# Fitting a minibinder to a DUF2577 protein

How can one small protein cover a greasy helix while also satisfying the polar groups beside it? That is the problem posed by this site on a DUF2577 domain-containing protein from Clostridium, where exposed aromatic and aliphatic side chains lie near charged loops and strands. The structures and binding effects described here are computed predictions, not experimental results.

Target sequence: MDYGIEFAQWLKKRNNKDRIGTTIGEVVRGGLDYRISIMDNKLYLDPSNSTLCNSLKDRVEERTIELNNTSYNAKITYSNILKKYDKVLVIENESGQHFFIVDKI

Starting binder, 82 residues: SNEKLQDELRSALDKSVSDYKKALEAKKDPKLYKRKFKKFKRSVKKYKRLAAKAEKKGVKYNLSTDKAADQLIQLHAESQQQ

Predicted starting complex, target first:
Amino acid sequence: MDYGIEFAQWLKKRNNKDRIGTTIGEVVRGGLDYRISIMDNKLYLDPSNSTLCNSLKDRVEERTIELNNTSYNAKITYSNILKKYDKVLVIENESGQHFFIVDKI
Amino acid sequence: SNEKLQDELRSALDKSVSDYKKALEAKKDPKLYKRKFKKFKRSVKKYKRLAAKAEKKGVKYNLSTDKAADQLIQLHAESQQQ
Repeated sequence: MDYGIEFAQWLKKRNNKDRIGTTIGEVVRGGLDYRISIMDNKLYLDPSNSTLCNSLKDRVEERTIELNNTSYNAKITYSNILKKYDKVLVIENESGQHFFIVDKI
Repeated sequence: SNEKLQDELRSALDKSVSDYKKALEAKKDPKLYKRKFKKFKRSVKKYKRLAAKAEKKGVKYNLSTDKAADQLIQLHAESQQQ
């Protein structure tokens, strides 16, 4: 059997069997290149192994604002929502190979 | 630090997949293939050593390993079509 296939099998056999489930993480680095610590610093999440839910993403929203009976169109820019020391709710996906960062708590 | 160990594990895993790809690309040149496949084997050994270290420390290391395993399987399958 090819050694590359043997290694692939070895990797699959070592799948994360212990589920983490739902837990609380702490932001250790904010911004787009975020890093979040979970499990007492035993696992670090970043964009390669997790996804931010929309509430935490950089985005621009458009709103109509009324001031003194006059309507204005406004742009609301959300940026750098995650900051160091923030606490976040984290949910593990079915395989244990990916996490969703749901919201700040 | 556990954060550094996790970064090293990811880097070593990525390198092992890349080294496998490079070896398979050299398959038609027996001397080059043998050299690149040895490099691949060394990168696998490094990853396994780091994985053993992580297990001893209780650091989780098995994120993205399904993706890497699937990449290795896909690369092998593609090389057989040549």

The binder has three helices, with a loop between the second and third touching the target. Each step mutates the binder and compares it with the reference, the best design so far.

## The helical face and the strand beside it

What happens with L13I/Y47R? Binder L13 rests on the target's F7 and L11, and Y47 covers those along with W10. Predicted affinity falls sharply, and no reliable pose emerges. A charged arginine probably suits this nonpolar patch poorly, though the isoleucine may share the blame.

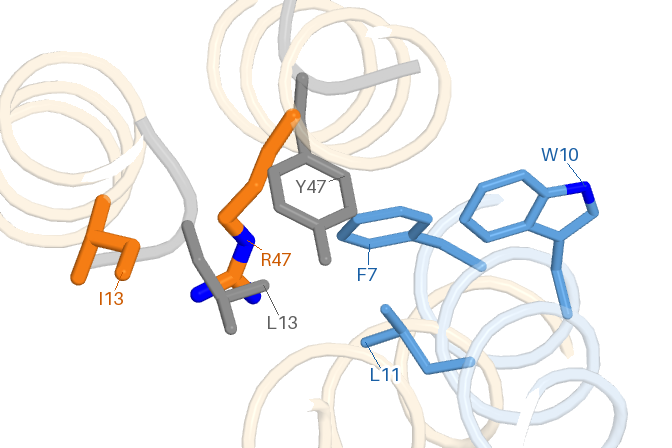
L13I/Y47R laid onto the earlier pose near target F7, W10 and L11, with old side chains gray, new ones orange and target residues blue. Throughout, dashed lines are the polar contacts of just the one model drawn; only those that persist from model to model count as bonds in the text.

Can leucines serve in Q6L/F40L? Binder Q6 lies against target Y44 and hydrogen-bonds to its backbone, while F40 sits on target Y3 and G4. The pair is expected to hurt badly, again leaving the pose uncertain. Leucine offers neither glutamine's hydrogen bond nor phenylalanine's flat face, so either loss could matter.

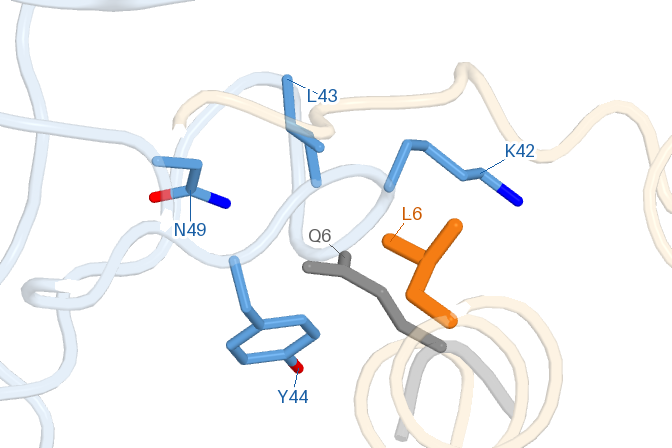
Q6L laid onto the earlier pose, beside target K42, L43, Y44 and N49.

How does N2L/L72P fare? Binder N2 hydrogen-bonds to the backbone of target N41, and L72 leans on target F7 and A8. The variant is far inferior by the score. The binder shifts, neither new residue keeps a steady contact, and backbone bonds to target K42 disappear. Proline plausibly disrupts the third helix.

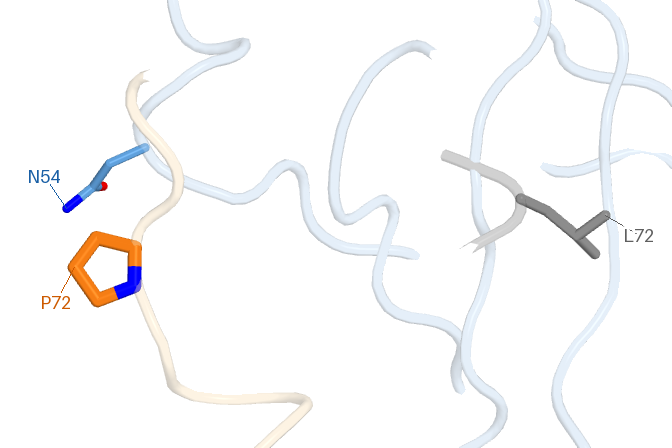
L72P, with the old binder laid onto the new pose and target N54 drawn.

What about Q6R/Y61H, which replaces the glutamine on target Y44 and a loop tyrosine hydrogen-bonded to target R14? Predicted affinity falls. R6 finds no lasting partner, H61 only grazes target D18, and binder E3 loses its salt bridge to target R35. The first helix appears less well seated.

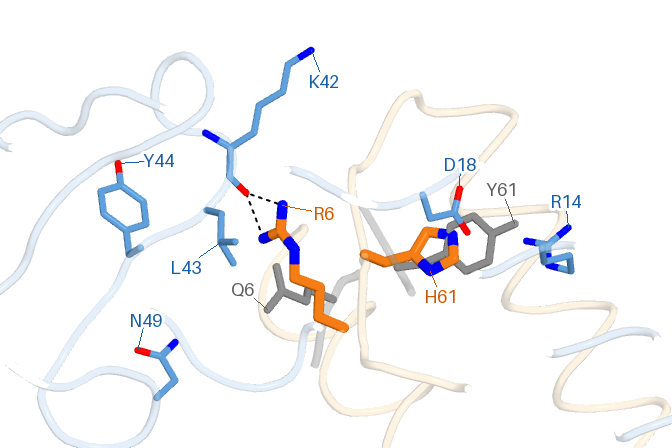
Q6R/Y61H among target R14, D18, K42, L43, Y44 and N49.

## The binder's loop and its neighbors

Where does N62G/D66N lead? Binder N62 hydrogen-bonds to the backbone of target R14, D66 bonds to target N15, and both reach target Q97 through their backbones. Predicted affinity is about unchanged, and the starting design remains the reference. The bonds to R14 and N15 vanish while those to Q97 persist, suggesting that the lost ones contribute little.

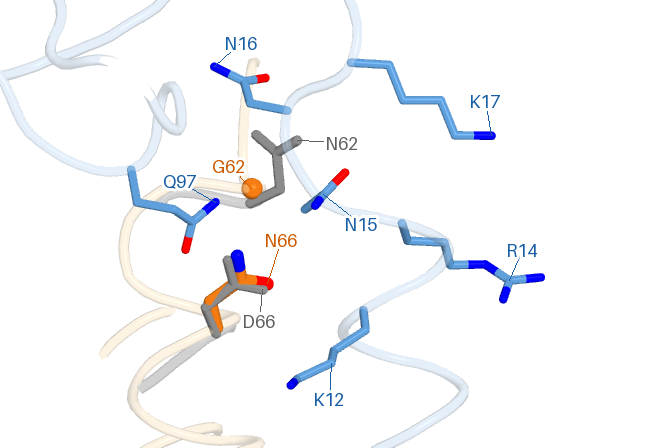
N62G/D66N near target R14, N15 and Q97.

What does Q6L/H76Y do, given that binder Q6 holds target Y44 and H76 touches target D2 and I5? It is expected to hurt. Both replacements keep the old packing partners, but L6 cannot bond to the Y44 backbone, which may be part of the cost.

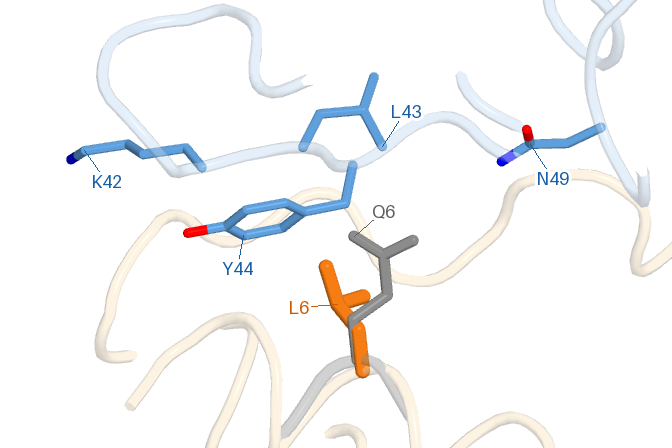
Q6L beside target K42, L43, Y44 and N49.

How does the loop take N62V/S64Y? Binder N62 bonds to target R14 and Q97, whereas S64 reaches Q97 only through its backbone. Predicted affinity rises, and this variant becomes the reference. V62 lies along target R14, N15 and N16, with a backbone bond to N16. Y64 packs against target S48 and N49 and hydrogen-bonds to both. A ring tipped with a hydroxyl seems suited to this polar surface, although the step cannot separate the two mutations.

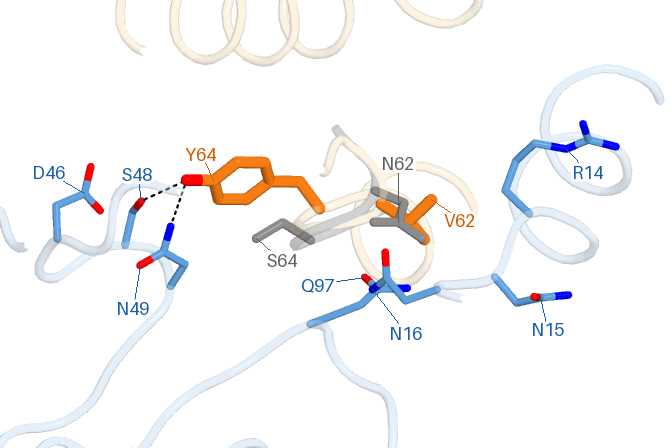
N62V/S64Y with target R14, N15, N16, S48, N49 and Q97.

What follows from D66N/K67L? Binder D66 packs and hydrogen-bonds with target Q97, and K67 has no consistent partner. The pair is superior by the score and joins the reference. N66 stays on Q97 and L67 still makes no steady contact, while binder E55 regains a salt bridge to target R14 that the previous step lost. The local contacts do not explain the gain; an indirect effect on the third helix is possible.

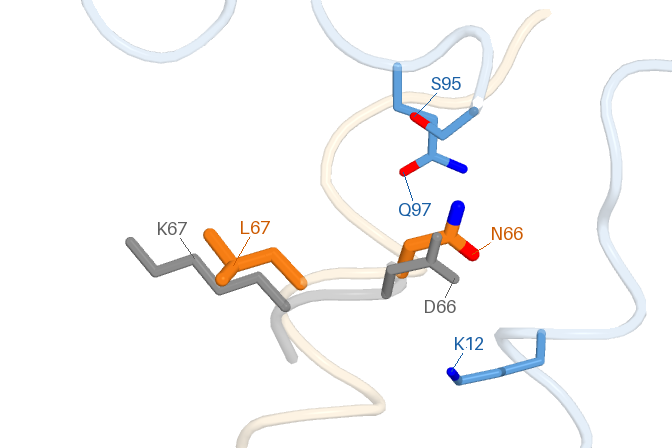
D66N/K67L near target K12, S95 and Q97.

## The first helix and the loop

What comes of shortening two side chains with Q6N/F37L? Binder Q6 bonds to the backbone of target Y44, and F37 touches target Y3. Predicted affinity drops steeply. N6 still packs on Y44 but makes no hydrogen bond, and L37 loses Y3. Both may simply lack the reach.

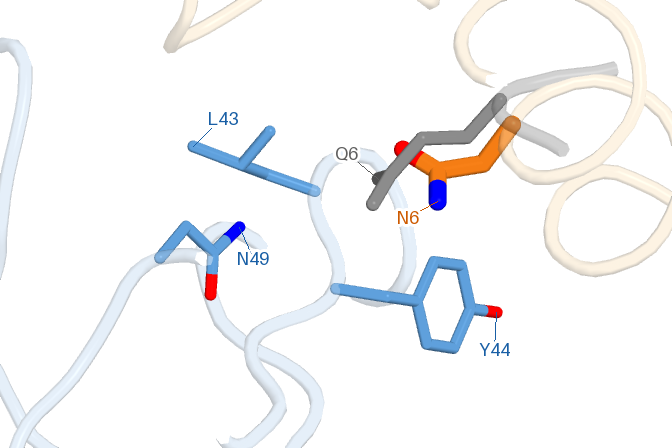
Q6N beside target L43, Y44 and N49.

How about N2L/L63H? Binder N2 contacts target N41 and K42, while L63 nestles against target L43 and Q97. This step is expected to hurt greatly. L2 keeps only K42. H63 touches target L43 and F99 and bonds to N49, but binder V62 loses its bond to target N16, and Y64 its bond to N49. The histidine may gain its contacts at its neighbors' expense.

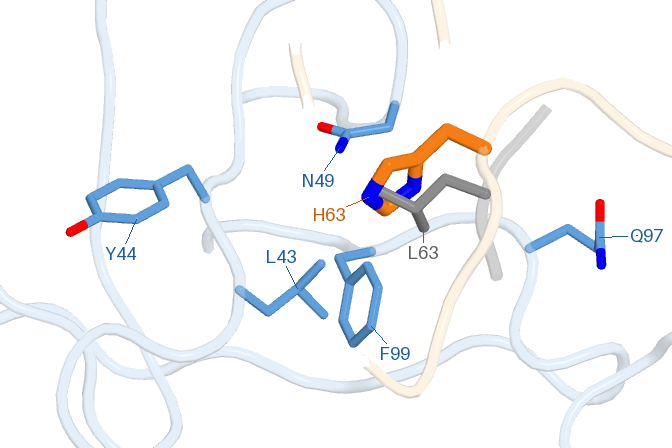
L63H among target L43, Y44, N49, Q97 and F99.

What of Q6E/L63I, which keeps similar sizes on target Y44 and against target L43 and Q97? It proves much inferior by the score. E6 retains the Y44 contacts, but I63 barely reaches Q97, and binder Y61 slips off target N16 and I20. Isoleucine's branching near the backbone may distort the loop, though the added charge could also count.

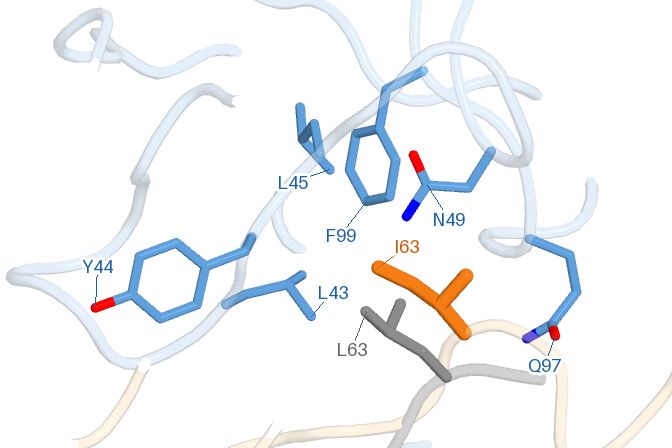
L63I among target L43, Y44, L45, N49, Q97 and F99.

What happens when V62G/Y64G removes two loop side chains? Binder V62 makes a backbone bond to target N16, and Y64 engages target S48, N49 and Q97. Predicted affinity falls a long way. The glycines make only backbone bonds to Q97. Since glycine at 62 was tolerated earlier, the missing tyrosine is the likelier cause, perhaps compounded by a floppier loop.

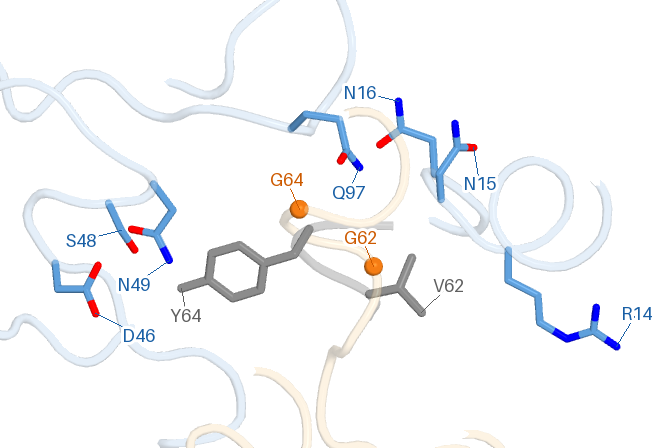
V62G/Y64G near target R14, N15, N16, S48, N49 and Q97.

## The target's helix and the flanking loops

How does L13I/L72K turn out? Both binder leucines touch target F7, with L13 also on L11 and L72 on A8. A large fall in affinity is predicted. The pose moves, I13 keeps only L11, and K72 has no stable contact. Lysine's charge is probably unwelcome on this nonpolar face.

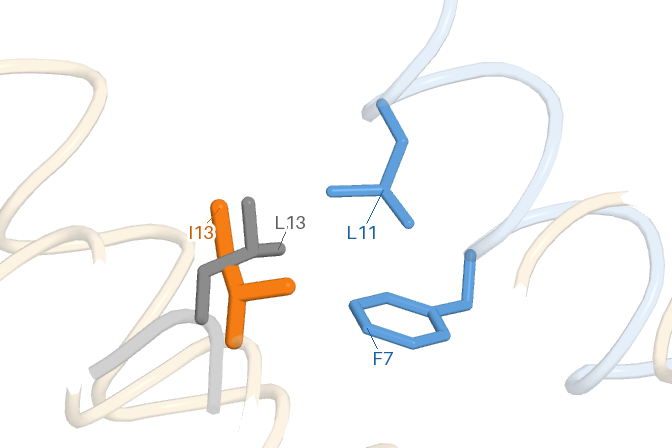
L13I beside target F7 and L11.

What does L13G/N66Y bring, with binder L13 on target F7 and L11 and N66 on target Q97? The variant is inferior by the score. G13 loses its contacts, while Y66 spreads over target K12, N15 and Q97 without the former backbone bond. Glycine may weaken the first helix, or the tyrosine may disturb the loop.

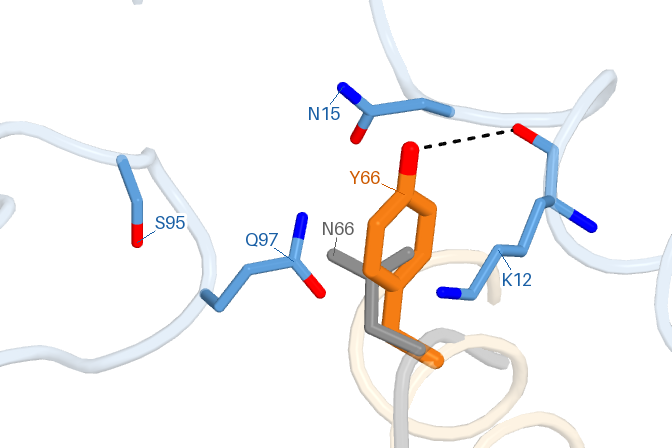
N66Y near target K12, N15, S95 and Q97.

What is the effect of E3D/L72Y? Binder E3 forms a salt bridge with target R35 and touches Y44, and L72 covers target F7 and A8. Predicted affinity holds about level, so the reference stays. D3 preserves the salt bridge, and Y72 keeps F7 and A8 while adding G4. Each seems to retain the chemistry its position needs.

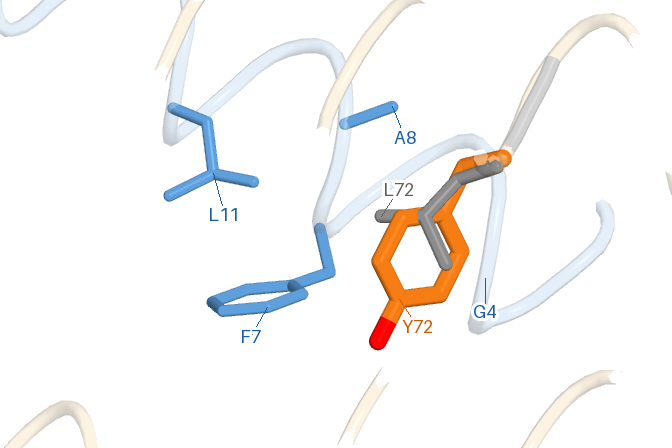
L72Y over target G4, F7, A8 and L11.

How does L13E/A69Y compare? Binder L13 meets target F7 and L11, and A69 faces target A8, L11 and K12. It is neither clearly superior nor inferior by the score, and is not kept. E13 has no steady contact, while Y69 packs on A8 and K12. Either the tyrosine compensates, or leucine's contacts matter less than the earlier steps suggest; glutamate also favors a helix more than glycine does.

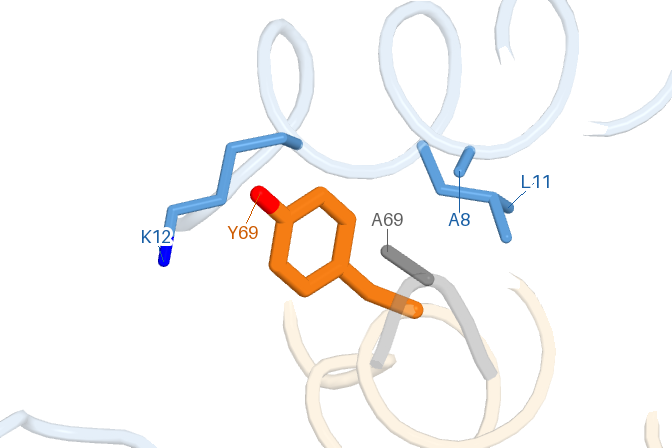
A69Y beside target A8, L11 and K12.

What about V44N/V62L? Binder V44 packs against target Y3 and F7, and V62 bonds to target N16 through its backbone. Little change in affinity is predicted, and the reference stands. Binder N44 keeps F7 and hydrogen-bonds to Y3, which may offset its polarity. L62 only brushes target R14, consistent with a tolerant position.

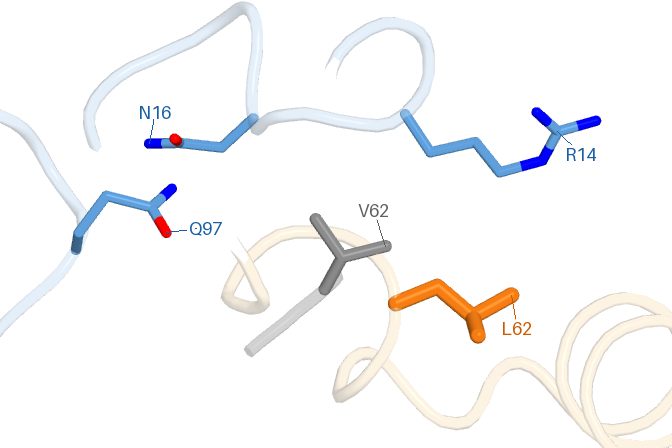
V62L near target R14, N16 and Q97.

What happens to the tyrosines' roles in Y47L/Y64F? Binder Y47 spans target F7, W10 and L11, and Y64 bonds to target S48 and N49. The change is expected to hurt. L47 reaches only F7, and F64 leaves S48 and N49, just skimming Q97. A broad ring at 47 and a hydroxyl at 64 may both matter.

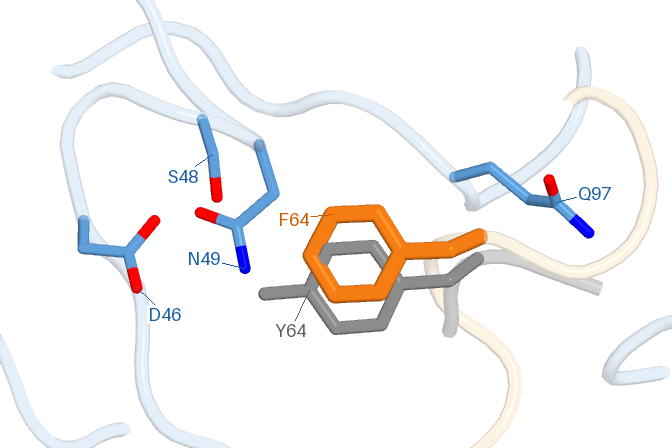
Y64F near target D46, S48, N49 and Q97.

## The whole interface

The best design carries N62V/S64Y/D66N/K67L. It is far superior to the start by the score, with a confidently predicted interface.

Final sequence: SNEKLQDELRSALDKSVSDYKKALEAKKDPKLYKRKFKKFKRSVKKYKRLAAKAEKKGVKYVLYTNLAADQLIQLHAESQQQ

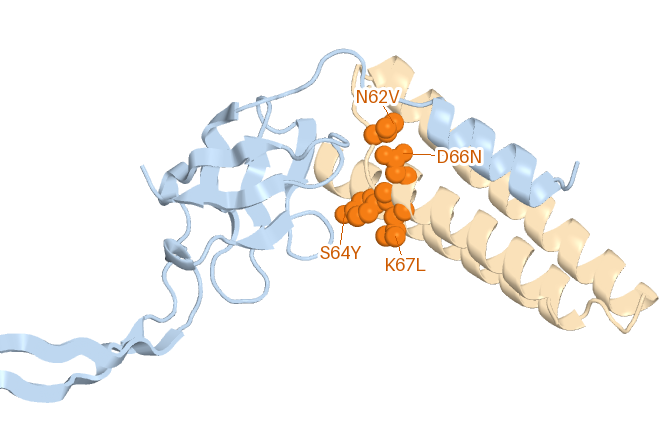
The final complex, with the target pale blue, the binder pale orange and the changed side chains as orange spheres.

Because the mutations come in pairs, preferences at single positions are inferences. Over the target's Y3, F7, W10 and L11, the predictions favor broad, uncharged side chains: binder F37, F40 and Y47, with leucine or tyrosine at 72. Along the target's strands, they favor an acid at binder position 3 for R35, and glutamine at 6 for the Y44 backbone. Every variant replacing that glutamine fares worse.

In the binder's loop, they favor Y61 against target I20, E92, G96 and F99, L63 against target L43, and Y64 bonded to target S48 and N49, with backbone bonds to target Q97 preserved. N66 and L67 are favored together, while positions 44, 62 and 69 appear more forgiving. The changes to avoid, by these predictions, are proline or glycine within the helices, positive charge at 47 or 72, histidine or isoleucine at 63, and loss of the tyrosine at 64.